Substitutions in a minibinder against a flavobacterial single-stranded DNA-binding protein

A phenylalanine projects from one of the target's strands, on a surface it shares with a tryptophan and several charged side chains. The target was the single-stranded DNA-binding protein of Flavobacteriia, and the starting design was a 78-residue minibinder.

Target sequence: MNGTLNKVILIGRMGDVVKLTYFSEGNCIGQFPLATDDEYTNRATNERISSTEWHTVIVRNKLAELVEKYTHKGDLIYVEGRIKTRKWQTEDGVMRQTTEIHASDVTFLPNPKRDGQPKPALKTAESKAPEPPVSTEPPF

Starting binder: HRYRLLEARLLKRQPRGFGERIADRMYRRLGRRARSFRAFEPDPDNFDIELEVEEEEADEILEEVWEIVLDVLNEHSQ

Predicted complex (target, then binder):
Amino acid sequence: MNGTLNKVILIGRMGDVVKLTYFSEGNCIGQFPLATDDEYTNRATNERISSTEWHTVIVRNKLAELVEKYTHKGDLIYVEGRIKTRKWQTEDGVMRQTTEIHASDVTFLPNPKRDGQPKPALKTAESKAPEPPVSTEPPF
Amino acid sequence: HRYRLLEARLLKRQPRGFGERIADRMYRRLGRRARSFRAFEPDPDNFDIELEVEEEEADEILEEVWEIVLDVLNEHSQ
């Protein structure tokens, strides 16, 4: 319509459960951090190097409820939406801005270590392949 | 005038103090535009905020509430 496009597509891991706030008449909003990783090998040192980018994802209404119901910290999730940067002011009067991804669609992706069993025993086996290092604390 | 009750409920997974900060921010920005304003814990797992506003203003106020919630969440992560 306007000749521009604002579209974001991400597959990443949830850094925390969704923080959900309900409003009357079935309205709600949720926020969660999403981690995406780039990995490469430094050819001079043969070291595996990873870089994590954190995204702030906003979900609304039915989508927010589905994310809250079906996801946990660390889950792999596909997110599609738009970028919106909001400017806001701290209580001390400092201007800040946050780049948010306002989701229009999510897809819950299989987790091979959890699929197929109602009661997985996380203590019984180590992962066969170590996961890449990912910050466990979201920056927000 | 016709009034709409807007209710906000924070789920039990929220950090402690979030409800109070959101309620304080809402009261400062929106309290004069509401016929009533309440903030309370209906049970140990939830924090609720209620305000009655004129029907004509309800959609605008809801958008302001959404921004307040996101602002408070952003402040927590700073």

All structures and binding effects were computed rather than measured. In the starting model, the binder's first strand paired with the target backbone at Y22 and S24, while its second helix ran from target F23 to W88. Each mutant was compared with the parent sequence, meaning the best design at that point.

R13→K left the binder's predicted hold on the target about as it was. In the parent sequence, this loop arginine touched target V17 and formed a salt bridge with E68. Lysine kept the positive charge, but the mutant could not be placed reliably, so the fate of the bridge was unknown.

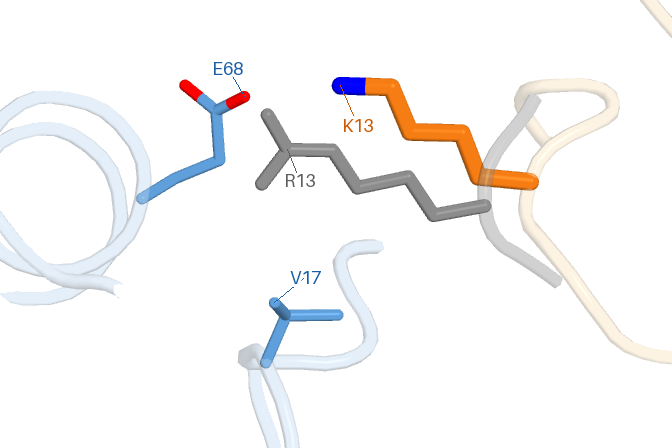
R13→K near target V17 and E68, with the old side chain gray, the new one orange and target residues blue. Each close-up shows one of several predicted models, with close polar atoms joined by dashes; only those that persist from model to model count as bonds in the text.

The model indicated that D71→M weakened the interface. On the second helix, D71 had paired with target R86 and rested against W88. The mutant's pose was uncertain, but methionine cannot form that salt bridge, a likely reason for the loss.

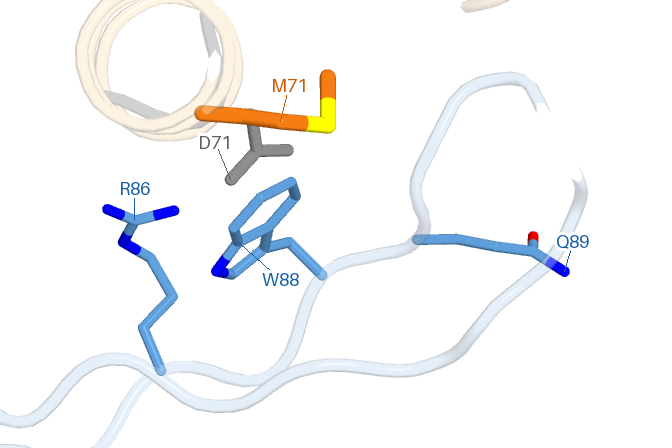
D71→M beside target R86, W88 and Q89.

V65→I was predicted to bind about as well as the parent sequence. Both side chains reached target F23 from the second helix, and binder Q14 gained a hydrogen bond to target T21. One more carbon on a β-branched residue apparently added little.

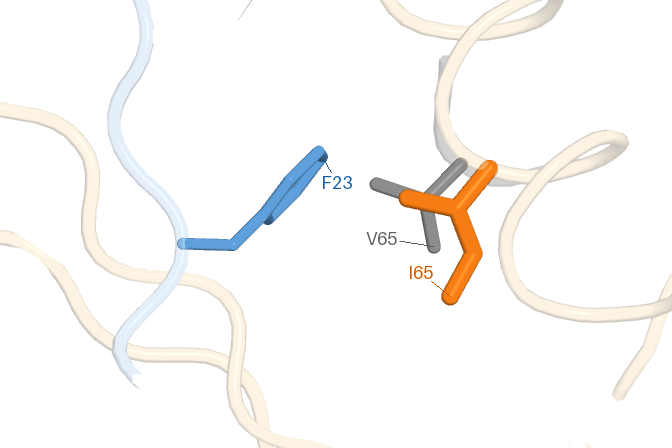
V65→I beside target F23.

Taken alone, R13→A appeared neutral for modelled binding. Alanine gave up the contacts with target V17 and E68 and made no lasting ones of its own. Together with the lysine result, this suggested that the loop's salt bridge was dispensable.

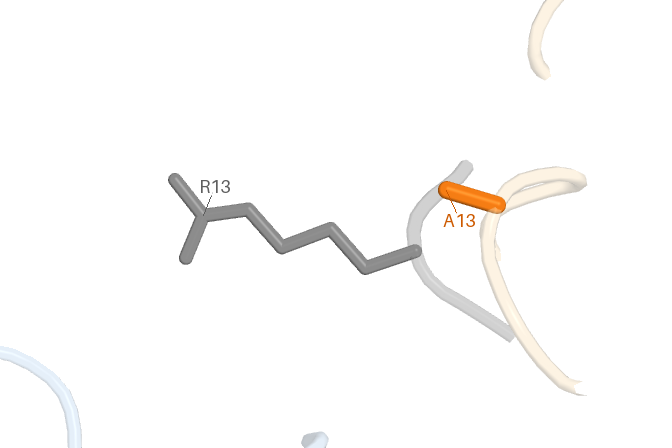
R13→A, with the old binder laid onto the new pose and no target residue near enough to draw.

With L70→W, contact with the target was expected to weaken. This second-helix leucine had nestled among target I29, I58 and R86. No dependable pose emerged for the mutant, and the indole ring may have been too bulky for that space.

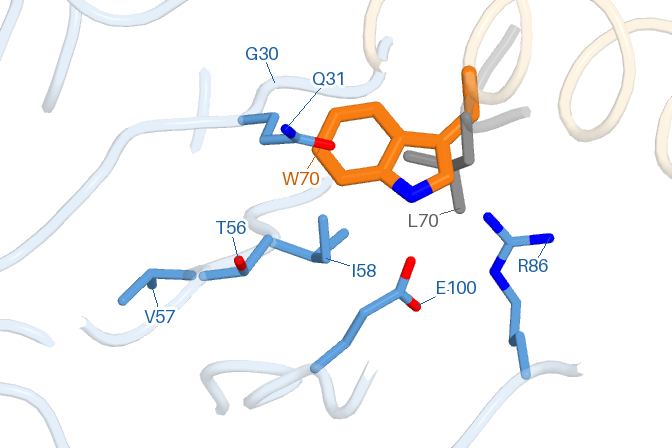
L70→W laid onto the earlier pose, among target residues including Q31, I58 and R86.

Computed affinity decreased after N74→R. One helical turn further along, N74 had lain against target W88 and hydrogen-bonded to T98. The mutant's placement was unresolved, though a long, positive side chain plausibly fitted poorly where a compact amide had been.

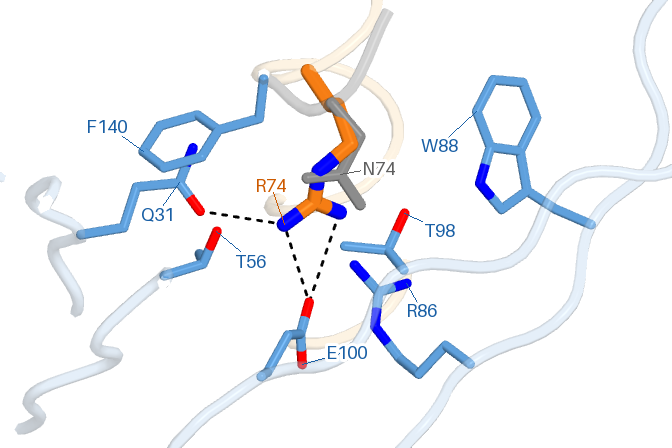
N74→R with nearby target residues including R86, W88, T98 and E100.

W66→E tightened the binder's predicted hold. The second-helix tryptophan had contacted target F23, I29 and R60. Glutamate still touched F23 and I29 and made a salt bridge with R60. Binder V69 also reached F23, while L70 lost target I29 and N74 lost its hydrogen bond to target T98. Charge pairing seemed to suit this spot better than aromatic bulk, and the mutant became the parent sequence.

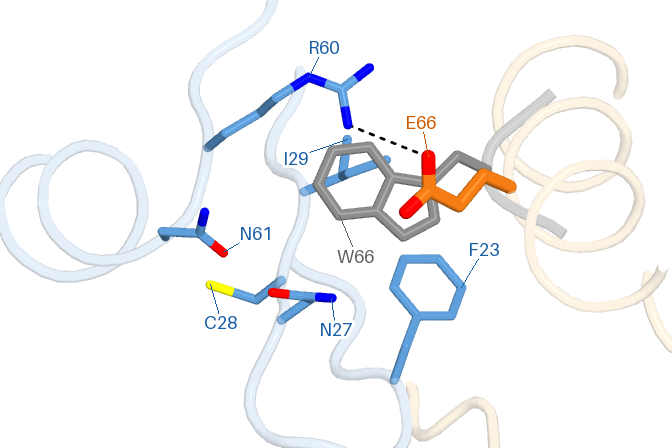
W66→E with target residues including F23, N27, I29 and R60.

According to the model, D24→R strengthened the interface. The aspartate on the first helix had held a negative charge close to target E91, whereas arginine formed a salt bridge with it. Turning repulsion into attraction probably explained the gain, and the substitution was carried forward with W66→E.

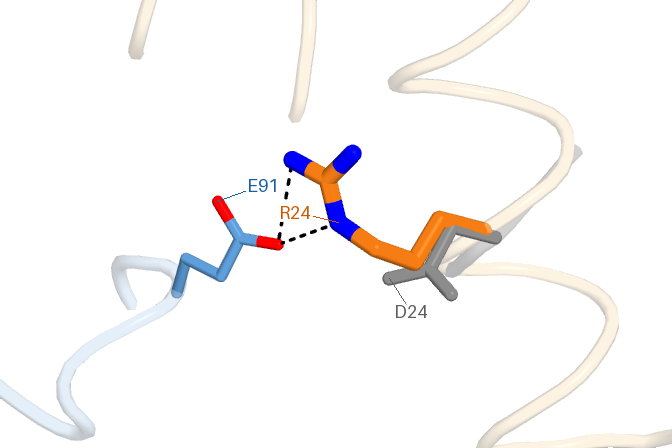
D24→R beside target E91.

The L6→R mutant was a weaker predicted binder than its parent. On the first strand, L6 had only grazed target S24. The pose shifted so that the backbone of R6 bonded to target Y22, and binder R4 replaced E7 opposite target S24, losing its salt bridge to target E25. New contacts from binder L5 to target F23 and binder R25 to target Q89 apparently did not compensate for the altered strand pairing.

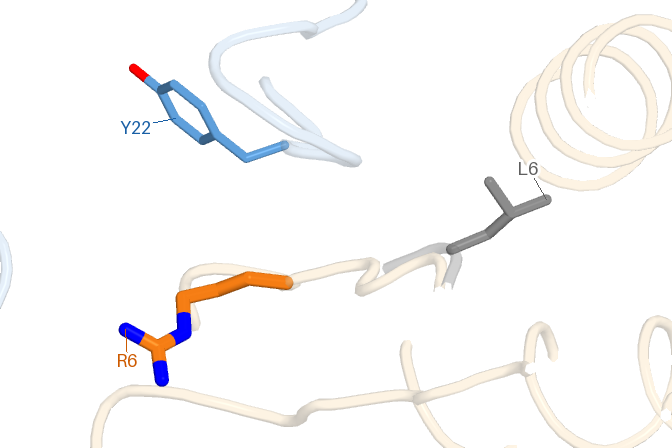
L6→R near target Y22, with the old binder laid onto the new pose.

By itself, S77→Q appeared to make no difference to predicted binding. Near the end of the second helix, serine had scarcely reached target Q31, while glutamine hydrogen-bonded to Q31 and T56. These bonds may have done little more than replace bonds to water, and S77 was retained.

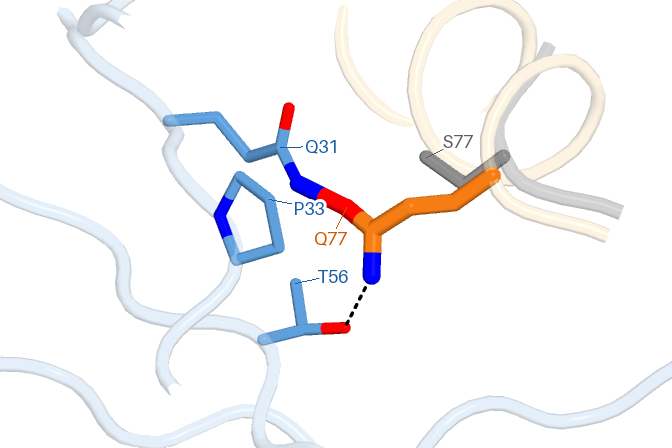
S77→Q near target Q31, P33 and T56, with the old binder laid onto the new pose.

With V65→M, contact with the target was expected to strengthen greatly. Methionine met target F23, as valine had, and binder E66 gained a hydrogen bond to target N27. The longer, flexible side chain probably fitted the aromatic ring more closely than the β-branched valine or isoleucine. This substitution joined the parent sequence.

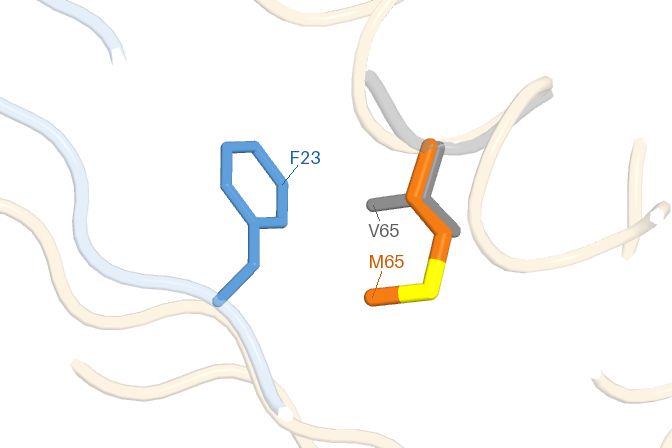
V65→M beside target F23.

Predicted affinity fell sharply after M65→S. The mutant had no reliable pose, and the small, polar serine presumably could not replace methionine's nonpolar contact with target F23.

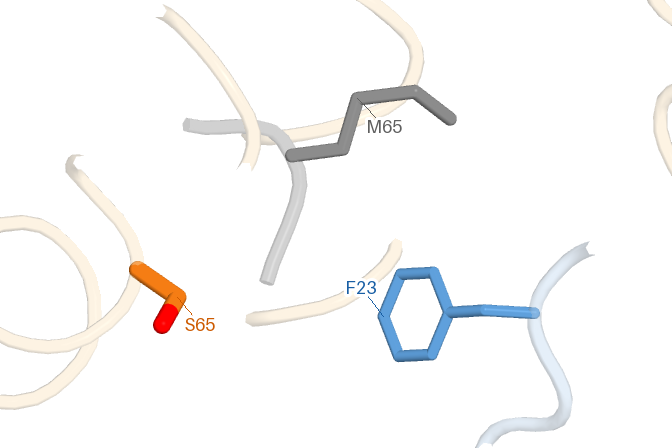
M65→S laid onto the earlier pose, beside target F23.

M65→E left the modelled hold far looser. Again the pose was uncertain. Glutamate approaches methionine in length but would bring a charge against target F23, suggesting that the position needed hydrophobicity as well as reach.

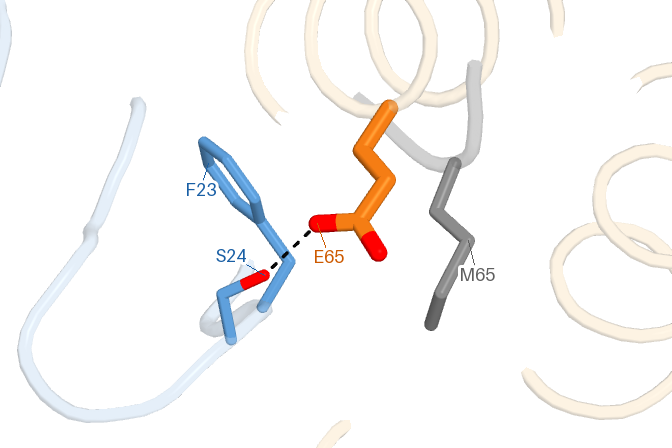
M65→E beside target F23 and S24.

In the model, D71→Y weakened the interface severely. Tyrosine stayed against target W88 but lost the salt bridge to R86. As with methionine earlier, a larger neutral side chain seemed a poor exchange for that charge pair.

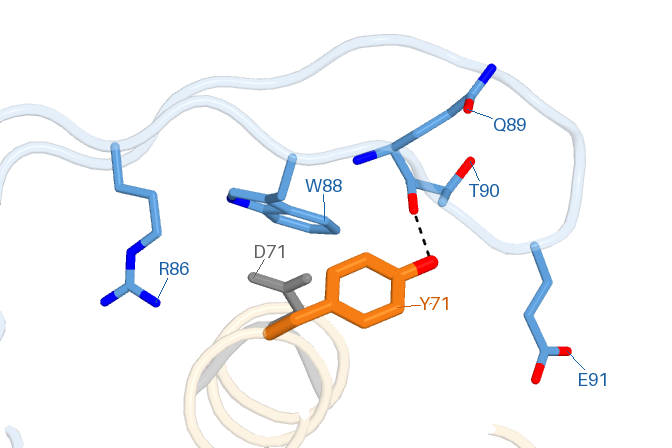
D71→Y with target residues including R86, W88 and E91.

E7→K gave a predicted binder about as effective as the parent sequence. This first-strand position held target S24 through backbone hydrogen bonds, and their survival probably explained why charge reversal was tolerated. Lysine also touched target F140, while binder Q14 lost contact with target K19.

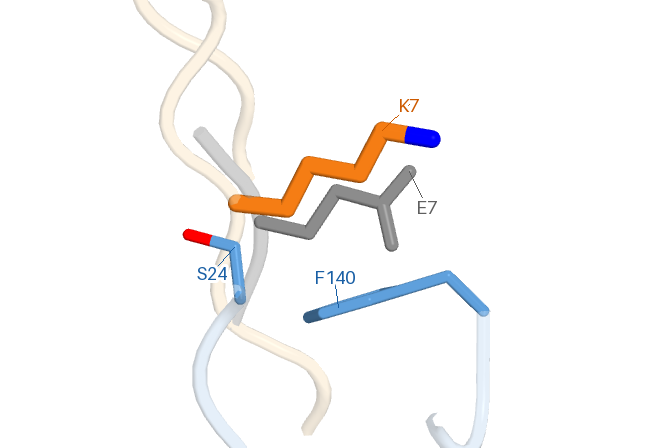
E7→K beside target S24 and F140.

On its own, L11→R appeared neutral for computed binding. The first-strand residue kept its backbone bond and packing with target L20 and traded contact with E68 for Y22. Elsewhere, binder D59 approached the like-charged target E25, and binder L62 lost touch with it. The preserved backbone pairing seemed to matter most.

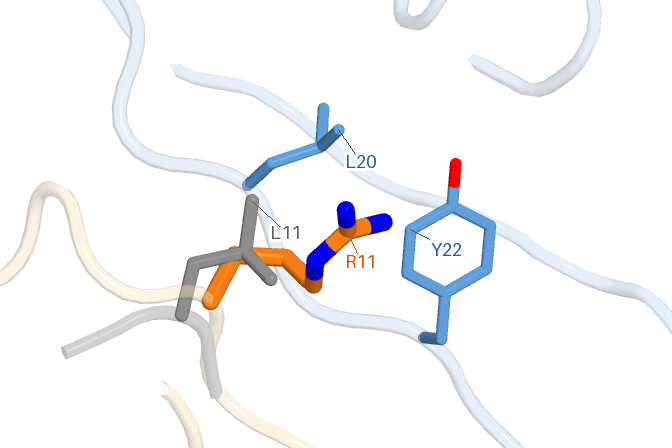
L11→R near target L20 and Y22, with the old binder laid onto the new pose.

With E7→R, contact with the target was expected to persist essentially unchanged. Arginine kept the backbone bonds to target S24, as lysine had, consistent with side-chain charge mattering little here.

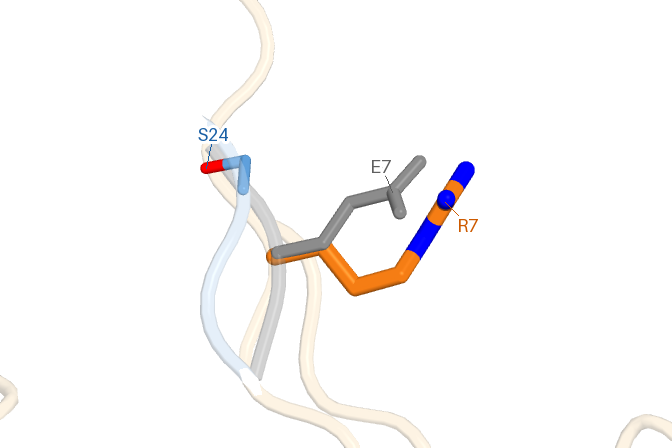
E7→R beside target S24.

Modelled affinity decreased following E75→Y. On the second helix, E75 had touched target W88 and T90 and hydrogen-bonded to the backbone of E91, despite their like charges. Tyrosine kept the packing but lost the bond, which may have outweighed any relief from repulsion. Binder R25 and L62 also lost their respective contacts with target E91 and E25, and binder D59 moved near E25.

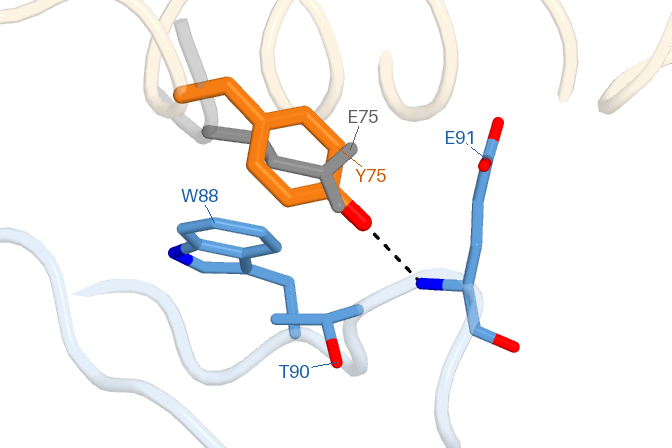
E75→Y near target W88, T90 and E91, with the old binder laid onto the new pose.

L73→N left the predicted hold much as it was. The second-helix leucine had leaned on target K19 and Q31. Asparagine lost K19 but hydrogen-bonded to Q31, as binder N74 now did too, while binder R28 lost its salt bridge to target E91. Gains and losses plausibly cancelled, and the parent sequence stood.

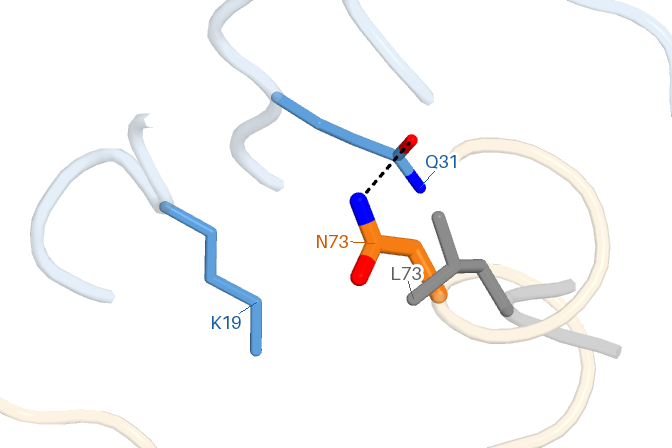
L73→N beside target K19 and Q31.

The best design overall was D24→R + V65→M + W66→E. It was predicted to bind far better than the start, with a confidently modelled interface.

Final binder: HRYRLLEARLLKRQPRGFGERIARRMYRRLGRRARSFRAFEPDPDNFDIELEVEEEEADEILEEMEEIVLDVLNEHSQ

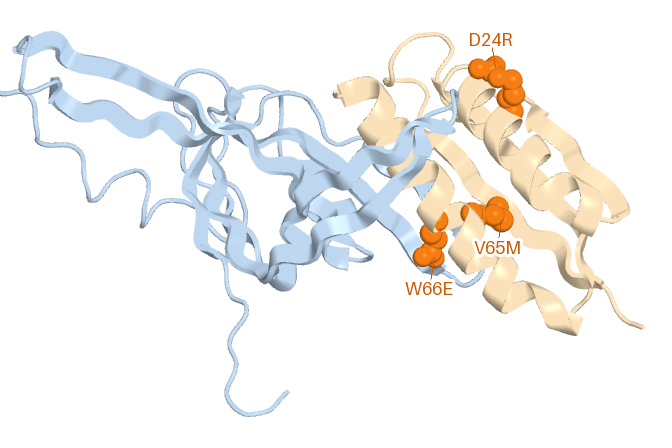
The final complex, with the target pale blue, the binder pale orange and side chains that differ from the start as orange spheres.

The predictions favored a binder that paired its first strand with target L20, Y22 and S24 and surrounded target F23 with nonpolar side chains at binder positions 8, 62, 65 and 69. Position 65 did best with long, flexible methionine. Around that patch they favored complementary charges: binder E66 against target R60, D71 against R86, and R24 against E91. Toward target R86 and W88, they preferred the binder's moderately sized L70, compact N74 and hydrogen-bonding E75.

Binder positions 7, 11, 13, 73 and 77 tolerated the substitutions tried, and extra hydrogen bonds there brought no clear predicted gain. The predictions disfavored a small polar or acidic residue at 65, loss of the acid at 71 or 75, bulkier side chains at 70 and 74, an acid at 24, and an arginine at 6 that shifted the strand pairing.